A phenylalanine sits on a strand of our target, a DUF1330 domain-containing protein from Streptomyces palmae, in a site it shares with a helix, other strands and several loops. Facing it is a minibinder of 94 residues. Every structure and binding outcome here is computed, not measured.

The target sequence: MADLPPGAHPRRDRGLRPPGPLRDHPPHHHAPDRRREDLTVMSAYVIAEAELTGDPRVVADYSAKLVSTIEPHGGRYLVRGAPWQVLEGESKAFTGVIEFPTPQAARRWYESPAYQEILPLRARNTRGTIMIFEGVSAP

The starting binder: MEEISIEELIELSKKLLKEIDKLSVDDALKEIKKIFNAYVQNFSHEEDDELEIIFSYSYAVYQVKKSRKKGKSSKKMKKYIKKYLKVLLEKLEQ

Modelled complex:
Amino acid sequence: MADLPPGAHPRRDRGLRPPGPLRDHPPHHHAPDRRREDLTVMSAYVIAEAELTGDPRVVADYSAKLVSTIEPHGGRYLVRGAPWQVLEGESKAFTGVIEFPTPQAARRWYESPAYQEILPLRARNTRGTIMIFEGVSAP
Amino acid sequence: MEEISIEELIELSKKLLKEIDKLSVDDALKEIKKIFNAYVQNFSHEEDDELEIIFSYSYAVYQVKKSRKKGKSSKKMKKYIKKYLKVLLEKLEQ
């Protein structure tokens, strides 16, 4: 899962994030954008893609230690492995998806001392991306 | 690759190990991709073992690409492919 080098803290502040389904209102000029702390709670997803550039056993050790770091923040794996099939293009060999209750929970996990302690095992031995996504609203 | 038994995958992997020196690097890469895809589509292991297989495949592909850019020999590049096959066989046969 989280197999990427650490970067600067994610910057999510673009000021243009559309909030909810009522965003279909015509852009009538003065409707405020929804704030990220609105009352609708949406799940968040940490999505990572990685290729191995270093020792696979070190990254496997990281992966074994990773699970205990995500659970205290409400995280759970949804996807952890290789693509079952690549339909178009090229993929990295590993994809991970961890669901969290909120983007803030995912960020707290990433910044947590427990995760930061194991992060170098991944960061020094992989190349790729790790990103936090807000989920879409369930129907 | 169609549905395959674990015994058939082991046999294919062992055969490739024996014959890899007769293949071009590109043909060897094509063969390990087929074997890896067959593994992913047909089997699962305990999470740690499955991840080690995936990671060793990714490392082999990366190291072949890197070695090719550095002008290393076909023998050197195939050594990384053999290493992946040995990891896979170790996990399949335990």
């Amino acid at each position: 899962m989280a197999d990427l080098p650490p970067g600067a803290h994610p910057r999510r502040d673009r000021g243009l994030r559309p909030p909810g389904p009522l965003r279909d209102h015509p852009p009538h000029h003065h409707a405020p954008d929804r704030r990220r702390e609105d009352l609708t709670v949406m799940s968040a997803y940490v999505i990572a893609e990685a290729e191995l550039t270093g020792d696979p056993r070190v990254v496997a050790d990281y992966s074994a230690k990773l699970v205990s770091t995500i659970e205290p923040h409400g995280g759970r794996y949804l996807v952890r492995g290789a693509p079952w099939q690549v339909l178009e293009g090229e993929s990295k060999a590993f994809t991970g998806v961890i669901e969290f209750p909120t983007p803030q929970a995912a960020r707290r996990w990433y910044e947590s001392p427990a995760y930061q302690e194991i992060l170098p095992l991944r960061a020094r031995n992989t190349r790729g991306t790790i990103m936090i996504f807000e989920g879409v609203s369930a129907p | 690759m169609e549905e395959i038994s674990i015994e058939e995958l082991i046999e294919l992997s062992k055969k490739l190990l024996k014959e890899i020196d007769k293949l071009s690097v590109d043909d060897a890469l094509k063969e390990i991709k087929k074997i890896f895809n067959a593994y992913v589509q047909n089997f699962s292991h305990e999470e740690d073992d499955e991840l080690e297989i995936i990671f060793s495949y990714s490392y082999a592909v990366y190291q072949v690409k890197k070695s090719r850019k550095k002008g290393k020999s076909s023998k050197k590049m195939k050594k990384y492919i053999k290493k992946y096959l040995k990891v896979l066989l170790e996990k399949l046969e335990q």

That phenylalanine is target F94. The binder's third helix lies across it and reaches target L52, the helix bearing P56 to A60, and R80. The second helix meets target A82 and W84. Each round mutates the best design so far, called the reference, beginning with the starting binder.

Binder S58 rests against target L52 and hydrogen-bonds to its backbone, while binder Q63 grazes target T53. What does S58M+Q63N do? It gives a far poorer predicted binder, which cannot be placed reliably on the target. Methionine is larger than serine and lacks its hydroxyl, a plausible cause, though the two mutations are not separated.

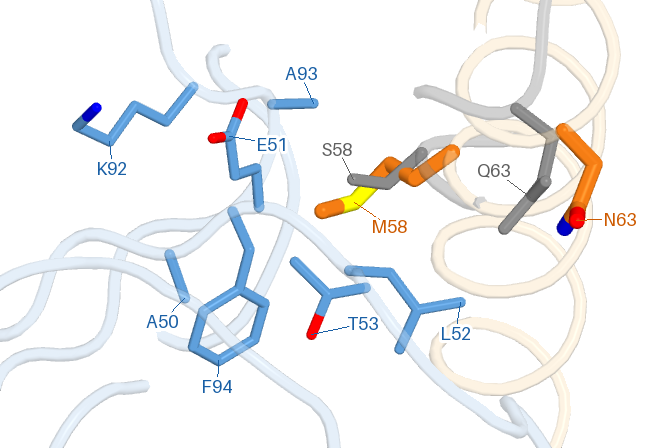
S58M+Q63N near target L52, T53 and F94, with old side chains in gray, new ones in orange and target residues in blue. In every panel, a dashed line is a polar contact in that particular model; the text goes by what most predictions agree on, which may be fewer bonds.

Binder E47 forms a salt bridge with target R80, and binder F55 nestles among target L52, P56, V59, A60 and F94. How does E47I+F55L fare? It underperforms in silico. I47 finds no lasting contact, L55 misses F94, and binder I54, S58 and Y62 lose some packing. Both the lost charge pair and the missing ring may contribute.

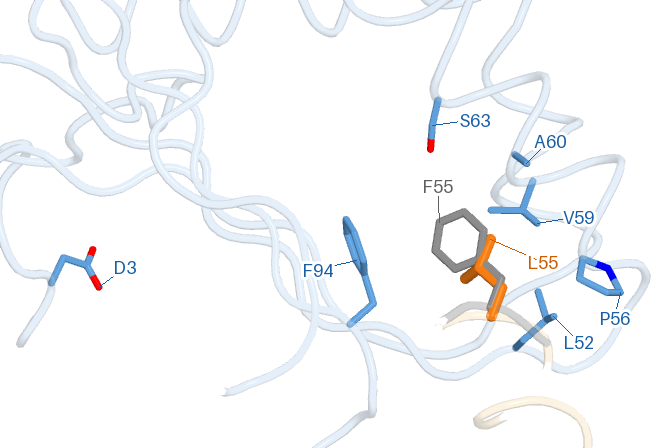
F55L among target L52, P56, V59, A60 and F94.

What about L29E+D48L, where binder L29 has no stable contact and binder D48 only brushes target A64? The variant is superior by the score and becomes the reference, carrying both mutations forward. E29 stays off the interface, while L48 lies against target V67 and R80. Leucine probably suits the valine and the hydrocarbon stretch of the arginine, although E29 could contribute indirectly.

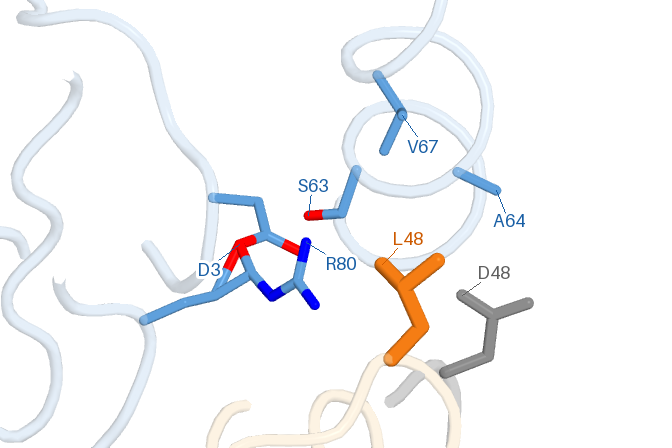
D48L beside target A64, V67 and R80.

Binder V40 touches target A82 and W84, and binder Y59 covers target L52, T53, G54 and P56. What follows from V40Y+Y59L? Predicted binding is much poorer, and no dependable pose emerges. Tyrosine may crowd the valine's space, or leucine may cover too little of the target loop.

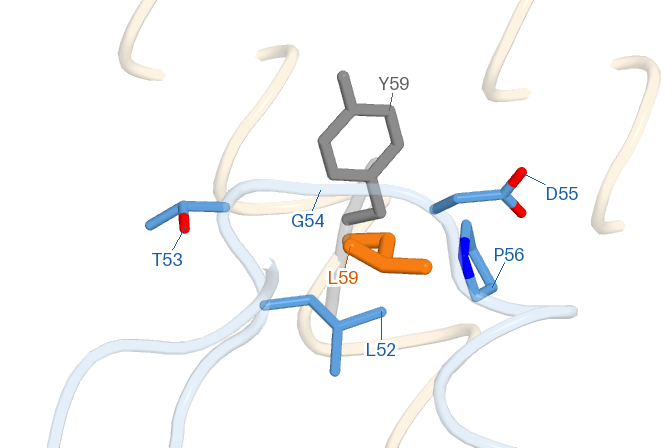
Y59L, laid onto the earlier design's pose, near target L52, T53, G54 and P56.

Binder S56 skims target P56, right beside F55 in its pocket between the target helix and F94. Where does F55L+S56L land? It is inferior by the score. L56 now presses on P56, but L55 keeps only target L52, V59 and A60. The added contact apparently fails to make up for the ring's reach.

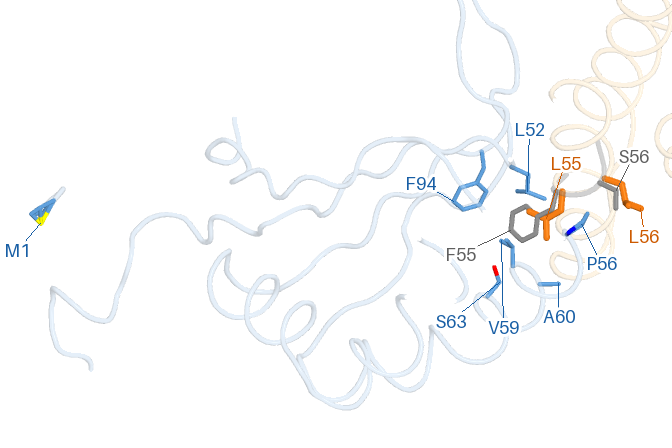
F55L+S56L with target L52, P56, V59, A60 and F94.

Suppose we make E46K+F55R, changing a binder loop residue that leans on target R80 along with the same pocket phenylalanine. What happens? The design underperforms badly in silico and has no trustworthy placement. Lysine beside arginine could be repulsive, and a charge in a nonpolar pocket could be costly, but without a pose these remain guesses.

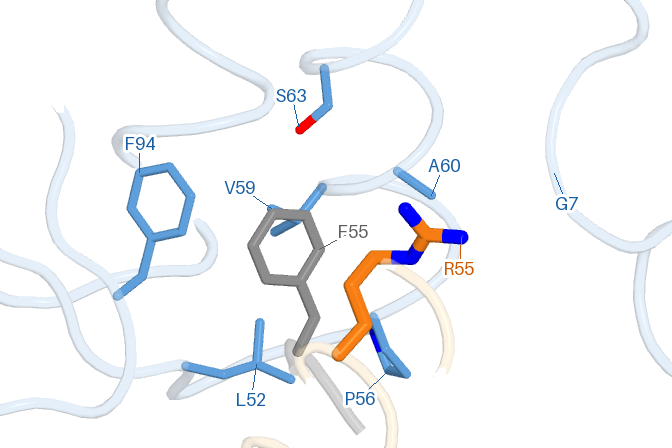
F55R near target L52, P56, V59 and F94.

And L48Y+F55R, which replaces the binder leucine on target V67 and R80 as well as the ring that reaches F94? The score is about level, and the reference stays. The binder shifts, with Y48 just grazing R80 and R55 lying against target L52, V59 and A60. Arginine's hydrocarbon stem may partly stand in for the ring, but these thinner contacts do not explain the tie.

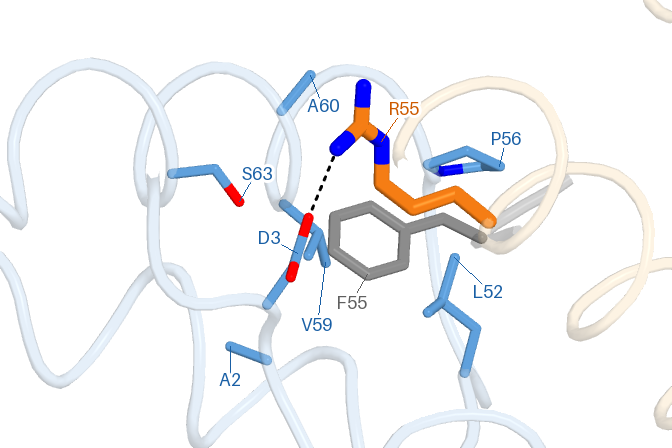
F55R with target L52, V59, A60 and S63.

Binder L51 sits on target R80 and F94, and binder I54 on target G81 and A82. What comes of shortening both with L51V+I54V? The result is far inferior by the score. In a shifted pose, V51 meets target V59, A60 and S63, and V54 meets A82 and A93. Binder F55 changes some partners, and S58 loses its hydrogen bond. The longer side chains may help hold the helix in register.

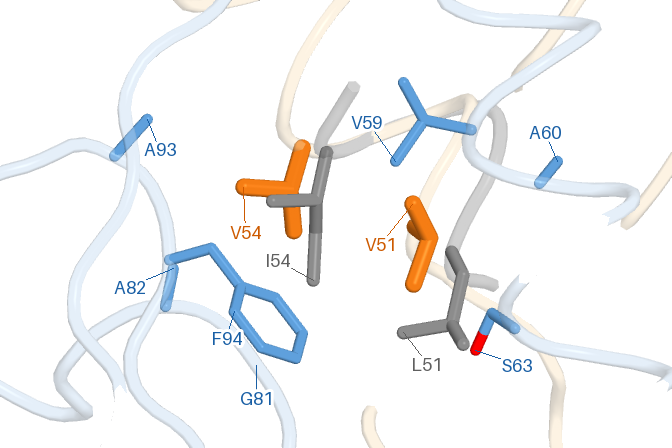
L51V+I54V among target V59, A60, S63, A82 and A93.

How does V40F+L48H compare, putting rings where binder V40 meets target A82 and W84 and binder L48 meets V67 and R80? It is a much poorer predicted binder. F40 retains only A82, H48 touches target A64 instead of the leucine's partners, and binder F36 and I54 both leave A82. Bulk at position 40 may pry its neighbors away, while the more polar histidine probably suits V67 less well.

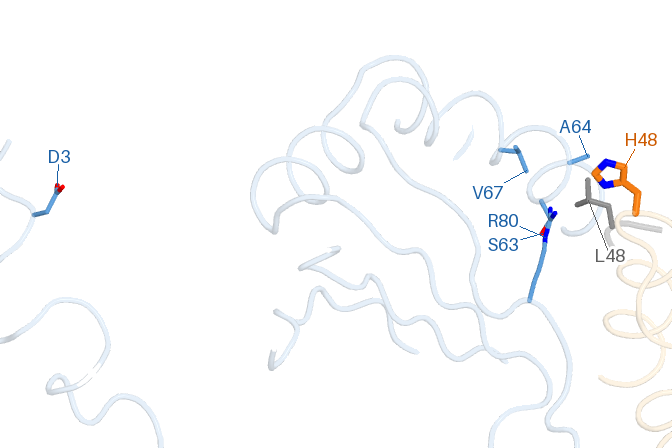
L48H beside target A64, V67 and R80.

Now take I54E+S58D. What happens when acids replace the binder's contact with target G81 and A82 and its hydrogen bond to target L52? The variant falls far below the reference in silico, with its position on the target uncertain. Burying carboxylates is likely expensive here, and a charged aspartate cannot donate a hydrogen bond as serine can.

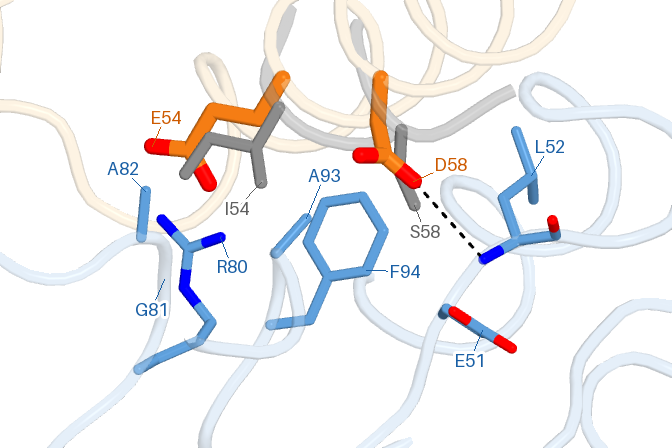
I54E+S58D near target E51, L52, G81 and A82.

Binder Y62 lies on target L52 and T53, two turns along from F55 in its pocket. What do you expect of F55M+Y62V? By the score it is far inferior. M55 keeps the ring's partners except A60, and V62 touches target E51, but the pose moves and binder L51, S58 and Y59 lose packing. Binder I54 gains target F94, and K65 pairs with target E90, seemingly too little to replace the aromatic surfaces.

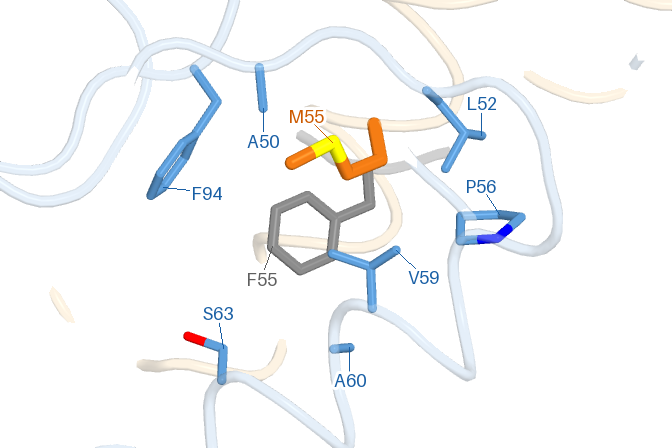
F55M among target L52, P56, V59 and F94.

Binder E46 and L51 both touch target R80, and L51 also touches F94. Which way does E46R+L51V go? It underperforms by a wide margin in silico. R46 makes a backbone hydrogen bond with R80, while V51 again moves to target V59, A60 and S63, and binder S58 and Y59 lose some packing. The repeated pattern suggests that leucine fits position 51 better, though L51V is never tested alone.

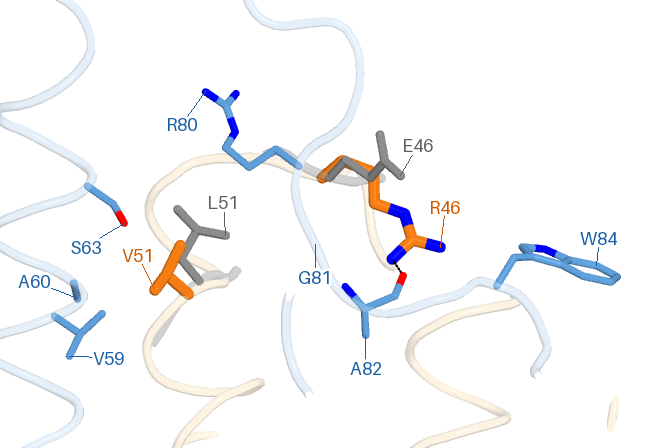
E46R+L51V with target V59, A60, S63 and R80.

What if F36L+F55L puts leucines in place of the binder rings on target A82 and in the F94 pocket? This is a far poorer predicted binder. L36 still reaches A82, but the binder is displaced, L55 has no lasting contact, and S58 lets go of target L52 entirely. The smaller side chains may no longer steady the original arrangement.

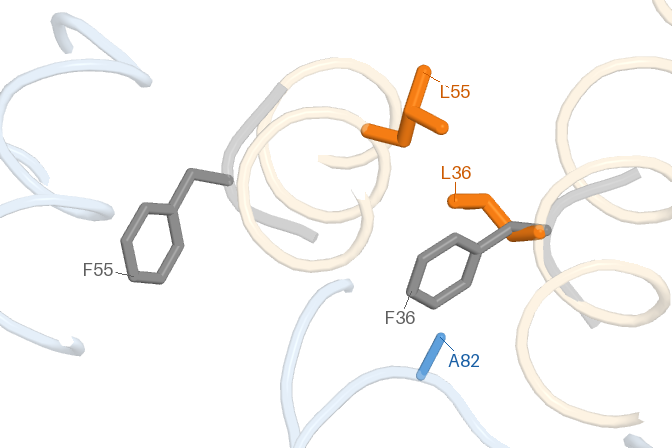
F36L+F55L and target A82, with the old binder laid onto the new pose.

In the current reference, binder E47 only brushes target R80, while Y62 rests on target L52 and T53. What is the effect of E47W+Y62S? The design is greatly inferior by the score. W47 gains target S63 and R80, but S62 holds nothing steadily, the pose shifts and binder S58 loses its hydrogen bond. Packing at one end of the helix apparently cannot replace support at the other.

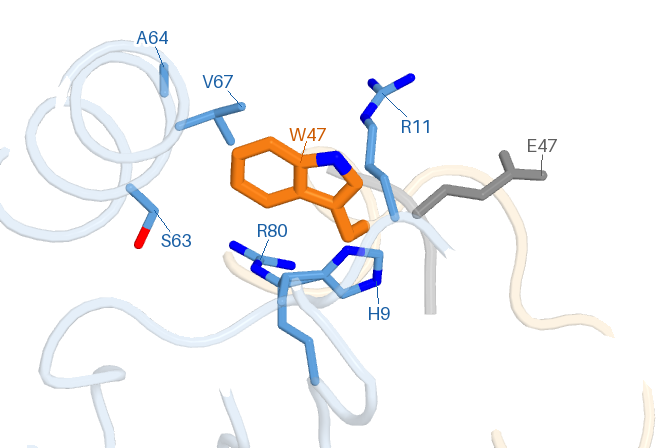
E47W near target S63, A64, V67 and R80.

Consider L48Y+F55L, again altering the binder's contacts with target V67 and R80 and with the F94 pocket. How does this pairing do? It underperforms heavily in silico. Y48 merely skims target A64 and R80, and L55 misses P56 and F94. Weakening both patches is a plausible cause, yet the contacts do not explain why L48Y+F55R holds level.

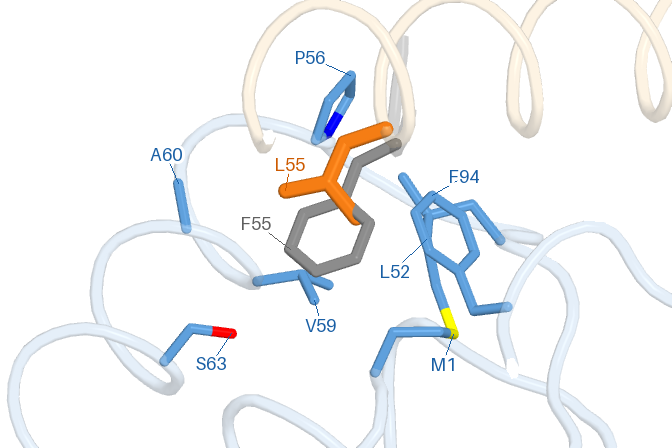
F55L beside target L52, P56, V59, A60 and F94.

Binder E52, salt-bridged to target R57 at the start, only grazes R57 and A60 in the reference. Binder Y84, on the fourth helix, has no stable target contact. What does E52L+Y84F bring? A better predicted binder, and both mutations pass into the new reference. The binder's L52 settles against target P56, R57 and A60, while F84 remains off the interface. Nonpolar packing likely offers more than a loosely engaged charge, although F84 may share the credit.

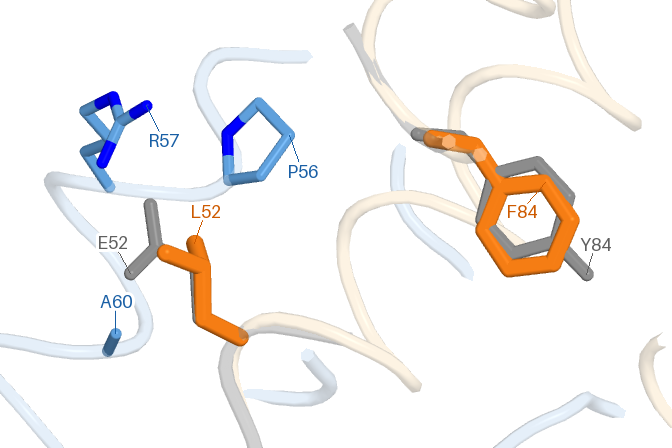
E52L+Y84F with target P56, R57 and A60.

What of E46P+F55Y, which puts proline at the binder's loop contact with target R80 and adds a hydroxyl to the ring in the F94 pocket? The score is essentially unchanged, so the reference stands. Y55 keeps all the ring's partners and hydrogen-bonds to target S63, and P46 makes a backbone hydrogen bond with R80. Losses may offset these gains: binder L48 trades target V67 for A64, I54 leaves target A93, and K65 loses a salt bridge to target E51.

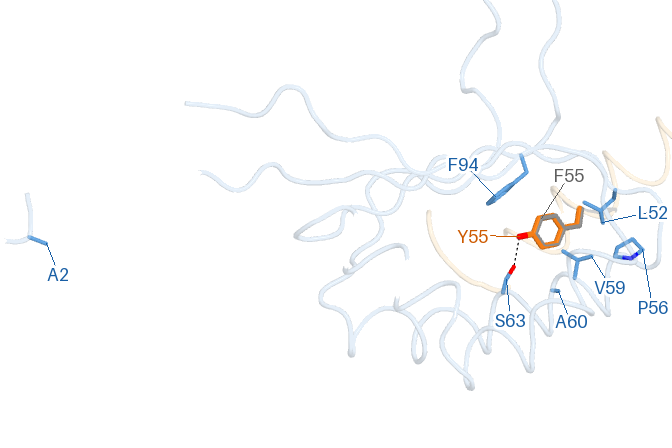
F55Y among target L52, V59, S63 and F94.

The best design overall therefore carries L29E+D48L+E52L+Y84F. It is far superior to the start by the score, and its interface is modelled with confidence.

Its sequence: MEEISIEELIELSKKLLKEIDKLSVDDAEKEIKKIFNAYVQNFSHEELDELLIIFSYSYAVYQVKKSRKKGKSSKKMKKYIKKFLKVLLEKLEQ

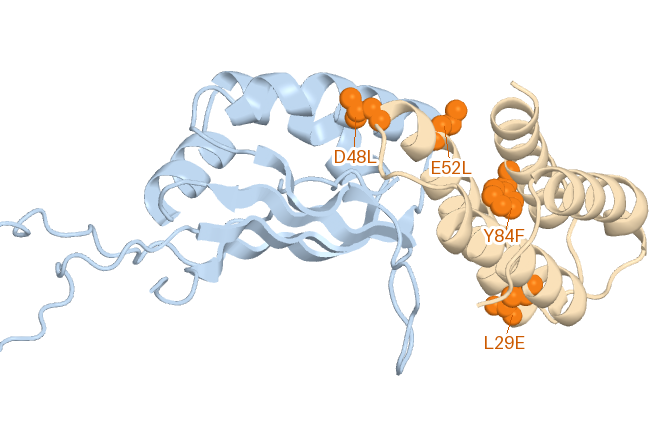
The whole final complex, with the target in pale blue, the binder in pale orange and the side chains that differ from the start as orange spheres.

So what does this target want from a binder? The predictions favor a largely nonpolar face on the third helix: leucine at 48 against target V67 and R80, leucine at 51 against R80 and F94, leucine at 52 against P56, R57 and A60, and isoleucine at 54 over G81, A82 and A93. At binder position 55 they favor an aromatic ring spanning target L52, the helix and F94. Tyrosine preserves that packing, whereas arginine breaks even only in one pairing with a shifted pose.

Around that core, the favored binder keeps a small hydrogen-bonding serine at 58 for the backbone of target L52, and tyrosines at 59 and 62 along the T53 loop. Binder F36 and V40 cover target A82, Q41 bonds to the backbone of target W84, E46 leans on target R80, and K65 pairs with target E51 and E90.

The predictions mostly disfavor designs that shrink binder positions 51, 54, 55, 59 or 62, add bulk at 40 or 58, or bring acids to 54 and 58. Because the mutations come in pairs, each of these preferences is an inference. A new contact appears to be worth little if it comes with the loss of those that hold the helix in place.